Antibody Fv variants against phosphoribosyl-AMP cyclohydrolase

The target is phosphoribosyl-AMP cyclohydrolase from Lacticaseibacillus paracasei: MITLDWEKANGLITTVVQDATTKQVLMVAYMNQESLAKTMATGETWFWSRSRKTLWHKGATSGNIQMVKTIAVDCDADTLLVTVDPAGPACHTGHISCFYRHYPEGKDLT

The starting Fv, with heavy (HC) and light (LC) chains each numbered sequentially: VH: QVQLQESGPGLVKPSQTLSLTCSFSGFSLSTYFHTVGWIRQPSGKGLEWLAHISWNDVKAYNPSLKSRLTISKDTSKNQVSLKITSVTAADTAVYFCAHSEPGWRFFNYWGQGTLVTVSS VL: DIQMTQSTSSLSASVGDRVTITCRASQSIGFYLNWYQQKPGKAVKLLIYYARNLQSGVPSRFSGSGSGTDYTLTISSLQQEDFATYFCQQGYNTTATFGQGTKLEIK

This is the structural model for those sequences.
């Protein structure tokens, strides 16, 4: 049994979301203990929204549910890699991935 | 490849306990986010969900039947069992087990079903 | 309990027809509506999960739509092998419930 380092994470574990098939990184978000518990219970990603200060069930309104395939823990136990089968775009802009702009120019990647 | 096979007694007398076993391959209930459920279908009728059991031993039961149902798993044998107590003719049906992954919201793969007849 | 209603118990259609099957939930279930196909002597087959997502191996002539309480399964050009009974099922809560089924028959 592995224990996440909630203290180092200041109660919010960074979560990288990756497409299980293409291996594309889709988004980064945060989980507290409650959202992780709901993720484990449903097999769907639940996050803690820092801006809204509430639980966030990804895709519940849009239908773009992220179905969890695996969860990996980084070496410091303060970050999760969650692989998913996405039901639609991860980004509210309609892009498959939230990582669609080139830094620093802001030009779309492709 | 995910495969599921139901086995049961074929014929059960009223008031007895019906015991069903689902044997499966292609996945394990020790692996995250896998669920096995039981669904039945009386002849010429629709589908009725009975229960499911998940990889983390979380169970859910049809509320109208909950007092009569017990679901359990044997992860080492890749088996799930369902017991239905105090059976009546209303329990005559084809019984299916089915696999859900991820979670429990839909059933990806089904067995072919086993007929159970409750008759004196 | 969330009740699922398929208002049509039987439909007659011809090969090549566009067929629409409807399902209504007694309360909002969001996108958590699934469609299944059942043929006599065959295992039940998942067609559509979460209202609109096509299960792997299912022909593209099948599609799903809807959200909230009203859902539709569409077969764009009916094939001989599509004559079967179709069930909707809500996956919103752990108490799965199925519609009563719609039997699609040869006209």
């Amino acid at each position: 049994m592995i224990t996440l380092d909630w203290e180092k994470a200041n109660g919010l574990i960074t979560t990288v979301v990756q497409d299980a098939t293409t291996k594309q990184v889709l988004m980064v978000a945060y989980m507290n203990q409650e959202s992780l518990a709901k993720t484990m219970a449903t097999g769907e990603t639940w996050f803690w929204s820092r801006s809204r200060k509430t639980l966030w069930h990804k895709g519940a309104t849009s239908g773009n549910i992220q179905m969890v395939k695996t969860i990996a823990v980084d070496c410091d136990a303060d970050t999760l890699l969650v692989t998913v089968d996405p039901a639609g775009p991860a980004c509210h802009t309609g892009h498959i991935s939230c990582f669609y702009r080139h830094y620093p120019e802001g030009k779309d990647l492709t | 490849q995910v495969q599921l096979q139901e086995s049961g007694p074929g014929l059960v007398k009223p008031s007895q306990t019906l015991s069903l076993t689902c044997s499966f391959s292609g996945f394990s209930l020790s692996t995250y986010f896998h669920t096995v459920g039981w669904i039945r279908q009386p002849s010429g009728k629709g589908l009725e969900w009975l229960a499911h059991i998940s990889w983390n031993d979380v169970k859910a039961y049809n509320p109208s039947l909950k007092s009569r149902l017990t679901i359990s798993k044997d992860t080492s044998k890749n088996q799930v069992s369902l017991k239905i107590t105090s059976v009546t003719a209303a329990d005559t049906a084809v019984y299916f087990c089915a696999h859900s992954e991820p979670g429990w919201r839909f059933f990806n793969y089904w067995g072919q079903g086993t007929l159970v007849t409750v008759s004196s | 309990d969330i009740q699922m209603t398929q208002s049509t118990s039987s439909l007659s259609a011809s090969v090549g027809d566009r067929v629409t099957i409807t399902c209504r939930a007694s309360q909002s279930i969001g996108f958590y509506l699934n469609w299944y196909q059942q043929k006599p002597g065959k295992a039940v087959k998942l067609l559509i999960y979460y209202a609109r997502n096509l299960q792997s191996g299912v022909p593209s002539r099948f599609s799903g739509s809807g959200s909230g309480t009203d859902y539709t399964l569409t077969i764009s050009s009916l094939q001989q092998e599509d004559f079967a009974t179709y069930f909707c099922q809500q996956g919103y809560n752990t108490t799965a419930t199925f519609g009563q089924g719609t039997k699609l028959e040869i006209k």

All structures and binding effects described here come from computation, and none has been measured.

The first design changes F to V at HC position 33, where the CDR-H1 ring rests against target M40, G43 and V68. Predicted affinity is far lower, so the starting Fv remains the current lead. The model can no longer place the antibody reliably. Valine is probably too short to cover this largely nonpolar patch.

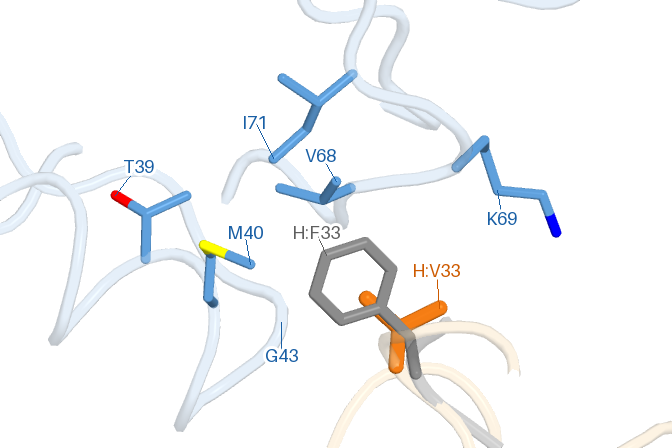
F to V at HC position 33, with the old side chain gray, the new one orange, and target residues including M40, G43 and V68 blue. The close-ups each come from a single predicted structure, whose polar contacts are dashed; the text counts only contacts that most of the models share.

In CDR-H3, P to S at HC position 102 replaces a proline lying against target M67. The edit is predicted to boost binding, and this design becomes the current lead. Serine touches the same methionine, so the contacts do not explain the gain; a less constrained backbone may help.

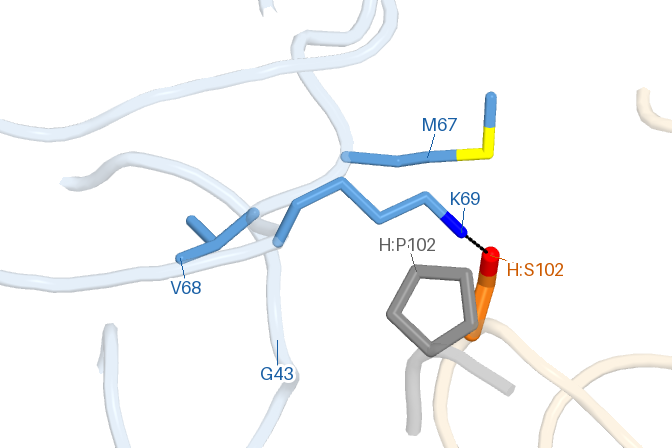
P to S at HC position 102, near target M67, V68 and K69.

The next design combines W to L at HC position 104, R to L at LC position 52 and N to L at LC position 53. The tryptophan hydrogen-bonds to the backbone of target A41. The arginine bonds to target N64 and the S62 backbone and touches G63, while the asparagine grazes target A87. By the model, this design is far less likely to bind, and it is dropped. No dependable bound structure emerges. Leucine side chains cannot make those hydrogen bonds, but this design alone cannot say which loss matters.

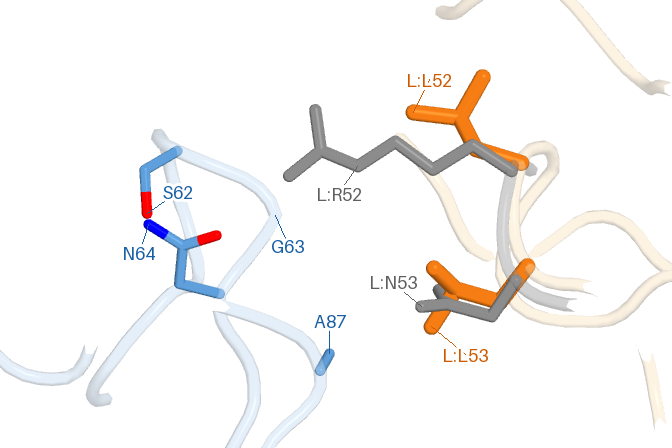
R to L at LC position 52 and N to L at LC position 53, with target S62, G63, N64 and A87.

Taken alone, R to L at LC position 52 removes the CDR-L2 arginine that meets target S62, G63 and N64. The result is a far poorer predicted binder than the current lead, which stands. Placement is again uncertain. This edit is thus enough for a large loss, probably because a nonpolar side chain offers no partner to the target loop's polar groups.

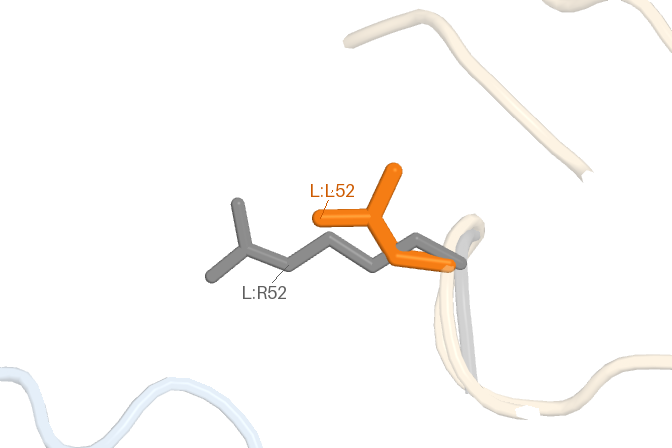
R to L at LC position 52, with the old binder laid onto the new pose and no target residue close enough to draw.

Another design makes W to I at HC position 55, F to T at LC position 31 and Y to H at LC position 50. The tryptophan brushes target M40, the phenylalanine covers target S62 and G63, and the tyrosine hydrogen-bonds to target E44 while touching I65 and M67. Predicted affinity is lower, and none of the edits is kept. HC I55 and LC T31 make no lasting contact. LC H50 bonds to the target G63 backbone and touches G63 and I65, and LC Y49 loses target M67. Reduced aromatic coverage is a plausible cause, though the edits are not separated.

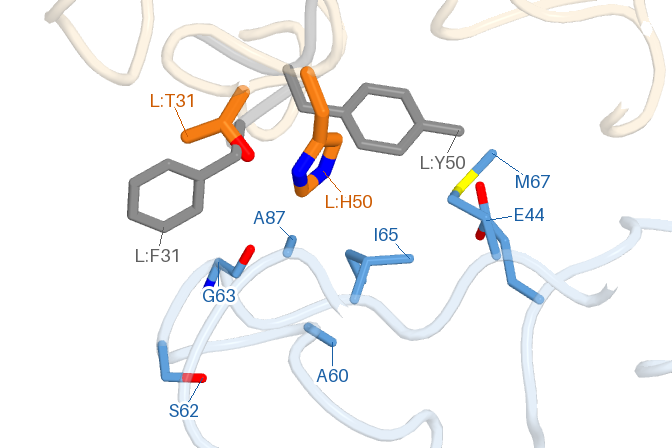
Y to H at LC position 50 and F to T at LC position 31, with target E44, S62, G63, I65 and M67.

N to Y at LC position 53 puts a ring where asparagine only skims target A87. Predicted affinity is about the same, and the current lead is retained. Tyrosine lies against target A87 and hydrogen-bonds to its backbone and to N64, while LC R52 loses contact with target G63. The new bonds may do little more than repay the cost of displacing water.

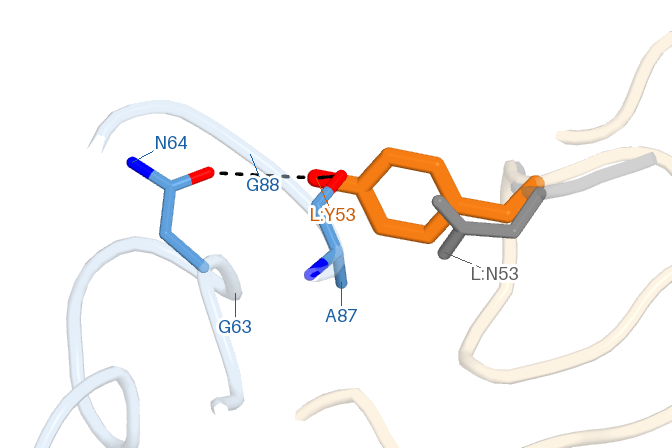
N to Y at LC position 53, beside target G63, N64, A87 and G88.

E to G at HC position 101 removes a glutamate that, in the current lead, only just reaches target K69. By the model, the design is about as likely to bind, and glutamate stays. Glycine also grazes K69, while HC S102 loses target M67 and LC R52 loses its contacts with target S62 and G63. The glutamate seems to contribute little in this setting; why the other losses are tolerated is unclear.

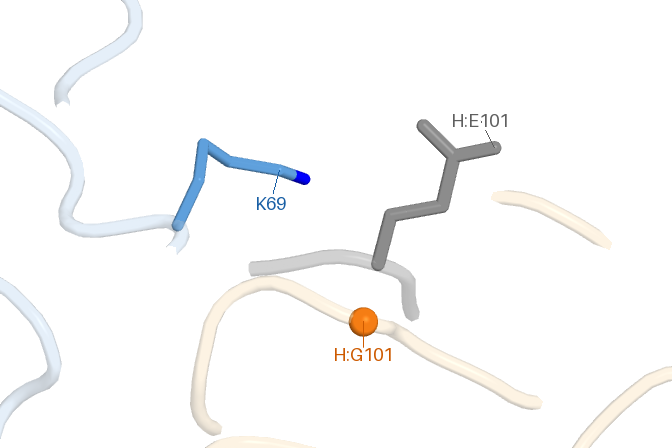
E to G at HC position 101, next to target K69.

R to H at LC position 52 exchanges the arginine spanning target S62, G63 and N64 for a shorter polar residue. This is predicted to diminish binding and is not carried forward. Histidine makes only glancing contact with target G63 and A87, and the hydrogen bonds are gone. Alongside the leucine result, this suggests that the position needs reach as well as hydrogen-bond donors.

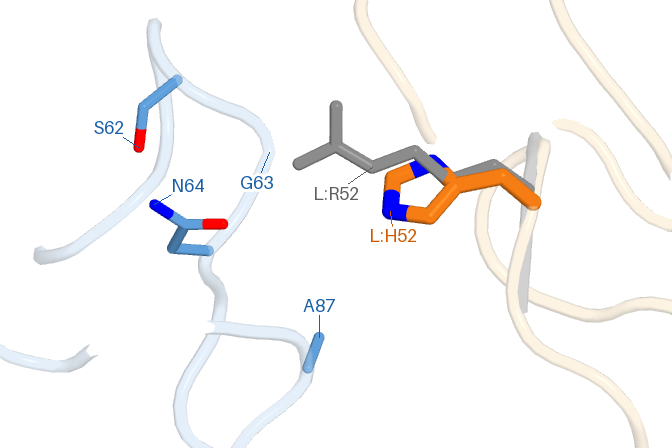
R to H at LC position 52, with target S62, G63, N64 and A87.

The next design carries Y to L at HC position 32, G to S at HC position 103 and N to D at HC position 108. The tyrosine lightly touches target K69, T70 and I71, and the other two have no regular target partner. It is a far better predicted binder and becomes the current lead with all three edits. HC S103 hydrogen-bonds to the target T42 backbone, HC L32 skims the tyrosine's neighbors plus target M40, and HC D108 has no stable contact. Elsewhere, HC W104 loses its bond to target A41, HC S102 and R105 lose packing against target M67 and E44 respectively, and HC E101 nears the like-charged target D85. The serine bond may anchor CDR-H3, but no edit can be credited alone.

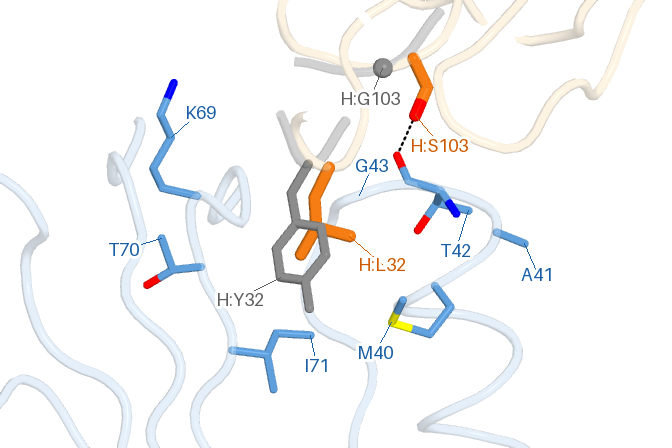
Y to L at HC position 32 and G to S at HC position 103, with target M40, T42, K69, T70 and I71.

In CDR-H2, S to R at HC position 54 lengthens a residue with no consistent target contact. Predicted affinity is higher, and the edit joins the current lead. Arginine hydrogen-bonds to the target A41 backbone, and HC E101 and S102 settle against target M67 as LC Y49 eases off it. The longer side chain probably reaches a carbonyl near the helix end that serine cannot.

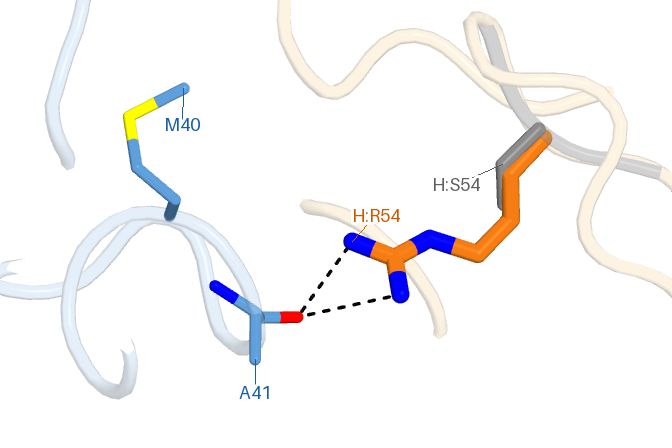
S to R at HC position 54, beside target M40 and A41.

E to G at HC position 101 returns in this new background, where the glutamate touches target M67, forms a salt bridge with K69 and sits near D85. The design is less likely to bind, by the model, and is set aside. Glycine keeps only a faint contact with K69. HC W55 and S102 lose their packing and LC N53 its bond to the target A87 backbone, although LC Y49 regains target M67. Removing glutamate apparently costs more once it is engaged with the target.

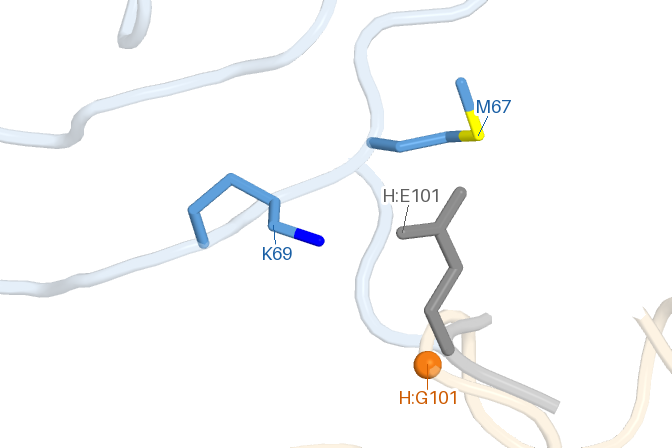
E to G at HC position 101, with target M67 and K69.

Three edits come together next: F to Y at HC position 33, R to Y at HC position 105 and F to Y at HC position 106. HC F33 covers target M40, G43 and V68, HC R105 forms a salt bridge with target E44, and HC F106 leans on target M67. The combination is predicted to diminish binding sharply, leaving the current lead in place. The model finds no convincing bound arrangement. Losing the charge pair or burying a hydroxyl against nonpolar residues could each be responsible.

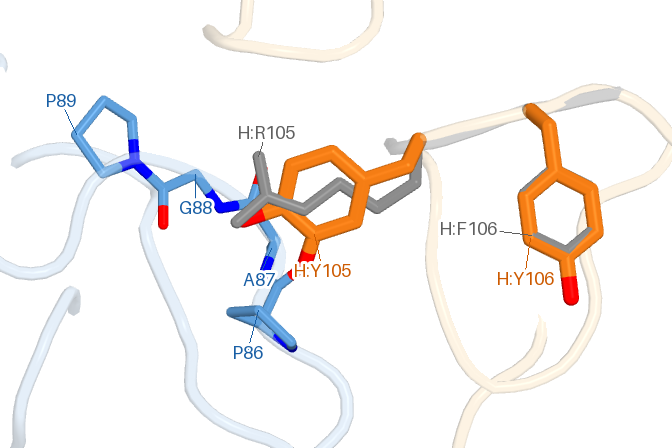
R to Y at HC position 105 and F to Y at HC position 106, with the old binder laid onto the new pose and target P86, A87, G88 and P89 drawn.

Another combination is L to F at HC position 32, E to N at HC position 101 and S to G at HC position 103. The leucine brushes target M40 and K69, the glutamate meets target M67 and pairs with K69, and the serine bonds to the target T42 backbone. Predicted affinity is much lower, so the current lead holds. HC F32 presses against target M40, HC N101 has a backbone hydrogen bond with target K69, and HC G103 has no lasting contact. The bonds from HC R54 to target A41 and LC Y32 to target H57 also disappear, as does HC S102's packing. The polar losses together probably outweigh the added ring contact.

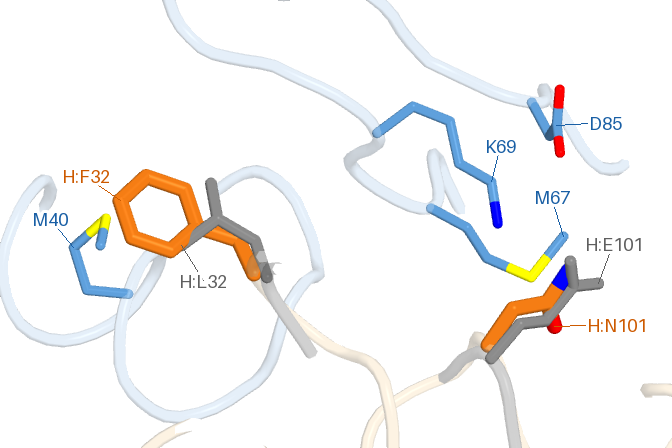
E to N at HC position 101 and L to F at HC position 32, with target M40, M67, K69 and D85.

A design spanning both chains makes F to S at HC position 106, Y to M at LC position 49 and N to R at LC position 53. The phenylalanine rests on target M67, which the framework tyrosine only grazes, and the asparagine touches target A87 and bonds to its backbone. It is a comparable predicted binder and is not adopted. HC S106 loses contact, LC M49 stays marginal, and HC E101 and LC Y50 come off target M67. LC R53 still touches A87 and engages target D85 through a salt bridge and a bond to its backbone, which may offset the thinner packing.

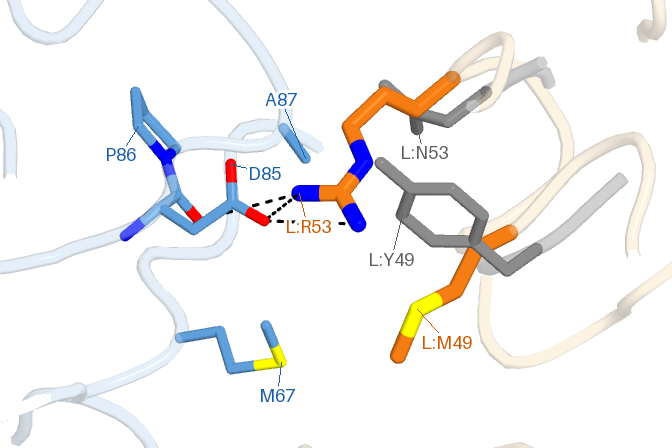
N to R at LC position 53 and Y to M at LC position 49, with target M67, D85, P86 and A87.

W to T at HC position 55 replaces the indole lying against target M40. By the model, this design is much less likely to bind, and tryptophan is kept. Threonine makes no sustained contact. Although HC L32 now meets M40 more closely, HC E101 and S102 lose target M67, and LC Y32 loses packing against target E44. The large ring may help seat the whole Fv, which also fits the earlier design containing isoleucine here.

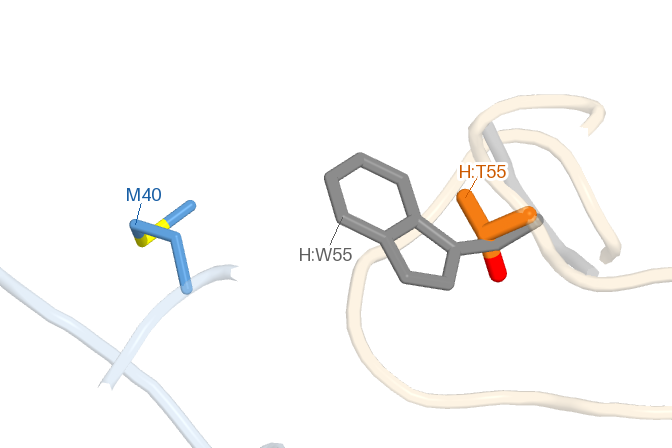
W to T at HC position 55, next to target M40.

The best design overall, a far better predicted binder than the start, carries five HC edits: Y to L at position 32, S to R at position 54, P to S at position 102, G to S at position 103 and N to D at position 108.

Its sequence is: VH: QVQLQESGPGLVKPSQTLSLTCSFSGFSLSTLFHTVGWIRQPSGKGLEWLAHIRWNDVKAYNPSLKSRLTISKDTSKNQVSLKITSVTAADTAVYFCAHSESSWRFFDYWGQGTLVTVSS VL: DIQMTQSTSSLSASVGDRVTITCRASQSIGFYLNWYQQKPGKAVKLLIYYARNLQSGVPSRFSGSGSGTDYTLTISSLQQEDFATYFCQQGYNTTATFGQGTKLEIK

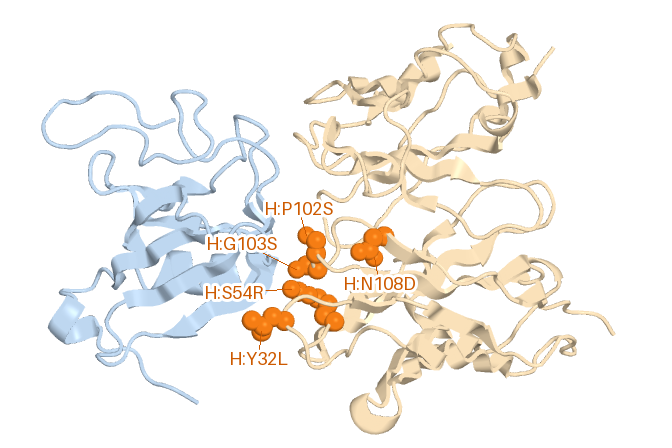
The whole final complex, with the target pale blue, the binder pale orange and side chains that differ from the start as orange spheres.

The predictions favor large aromatic side chains at HC positions 33 and 55, around target M40, and a long hydrogen-bond donor, arginine, at LC position 52 for target S62 and N64. They also favor donors toward the backbone of target A41 and T42, supplied by HC R54 and S103, though the serine is tested only alongside other edits. Serine is preferred to proline at HC position 102, and glutamate at HC position 101 matters when it pairs with target K69. In the final model, HC R105 and LC Y32 engage target E44, while the rings of HC W104, LC F31 and LC Y50 cover nearby surface; their individual worth is untested.

The predictions argue against shrinking HC F33 or W55, shortening LC R52, or removing the CDR-H3 contacts with target K69 and T42 together. LC position 53 appears more tolerant, as does HC position 106 in one combination, but the designs that add contacts from LC position 53 show no clear rise in predicted affinity.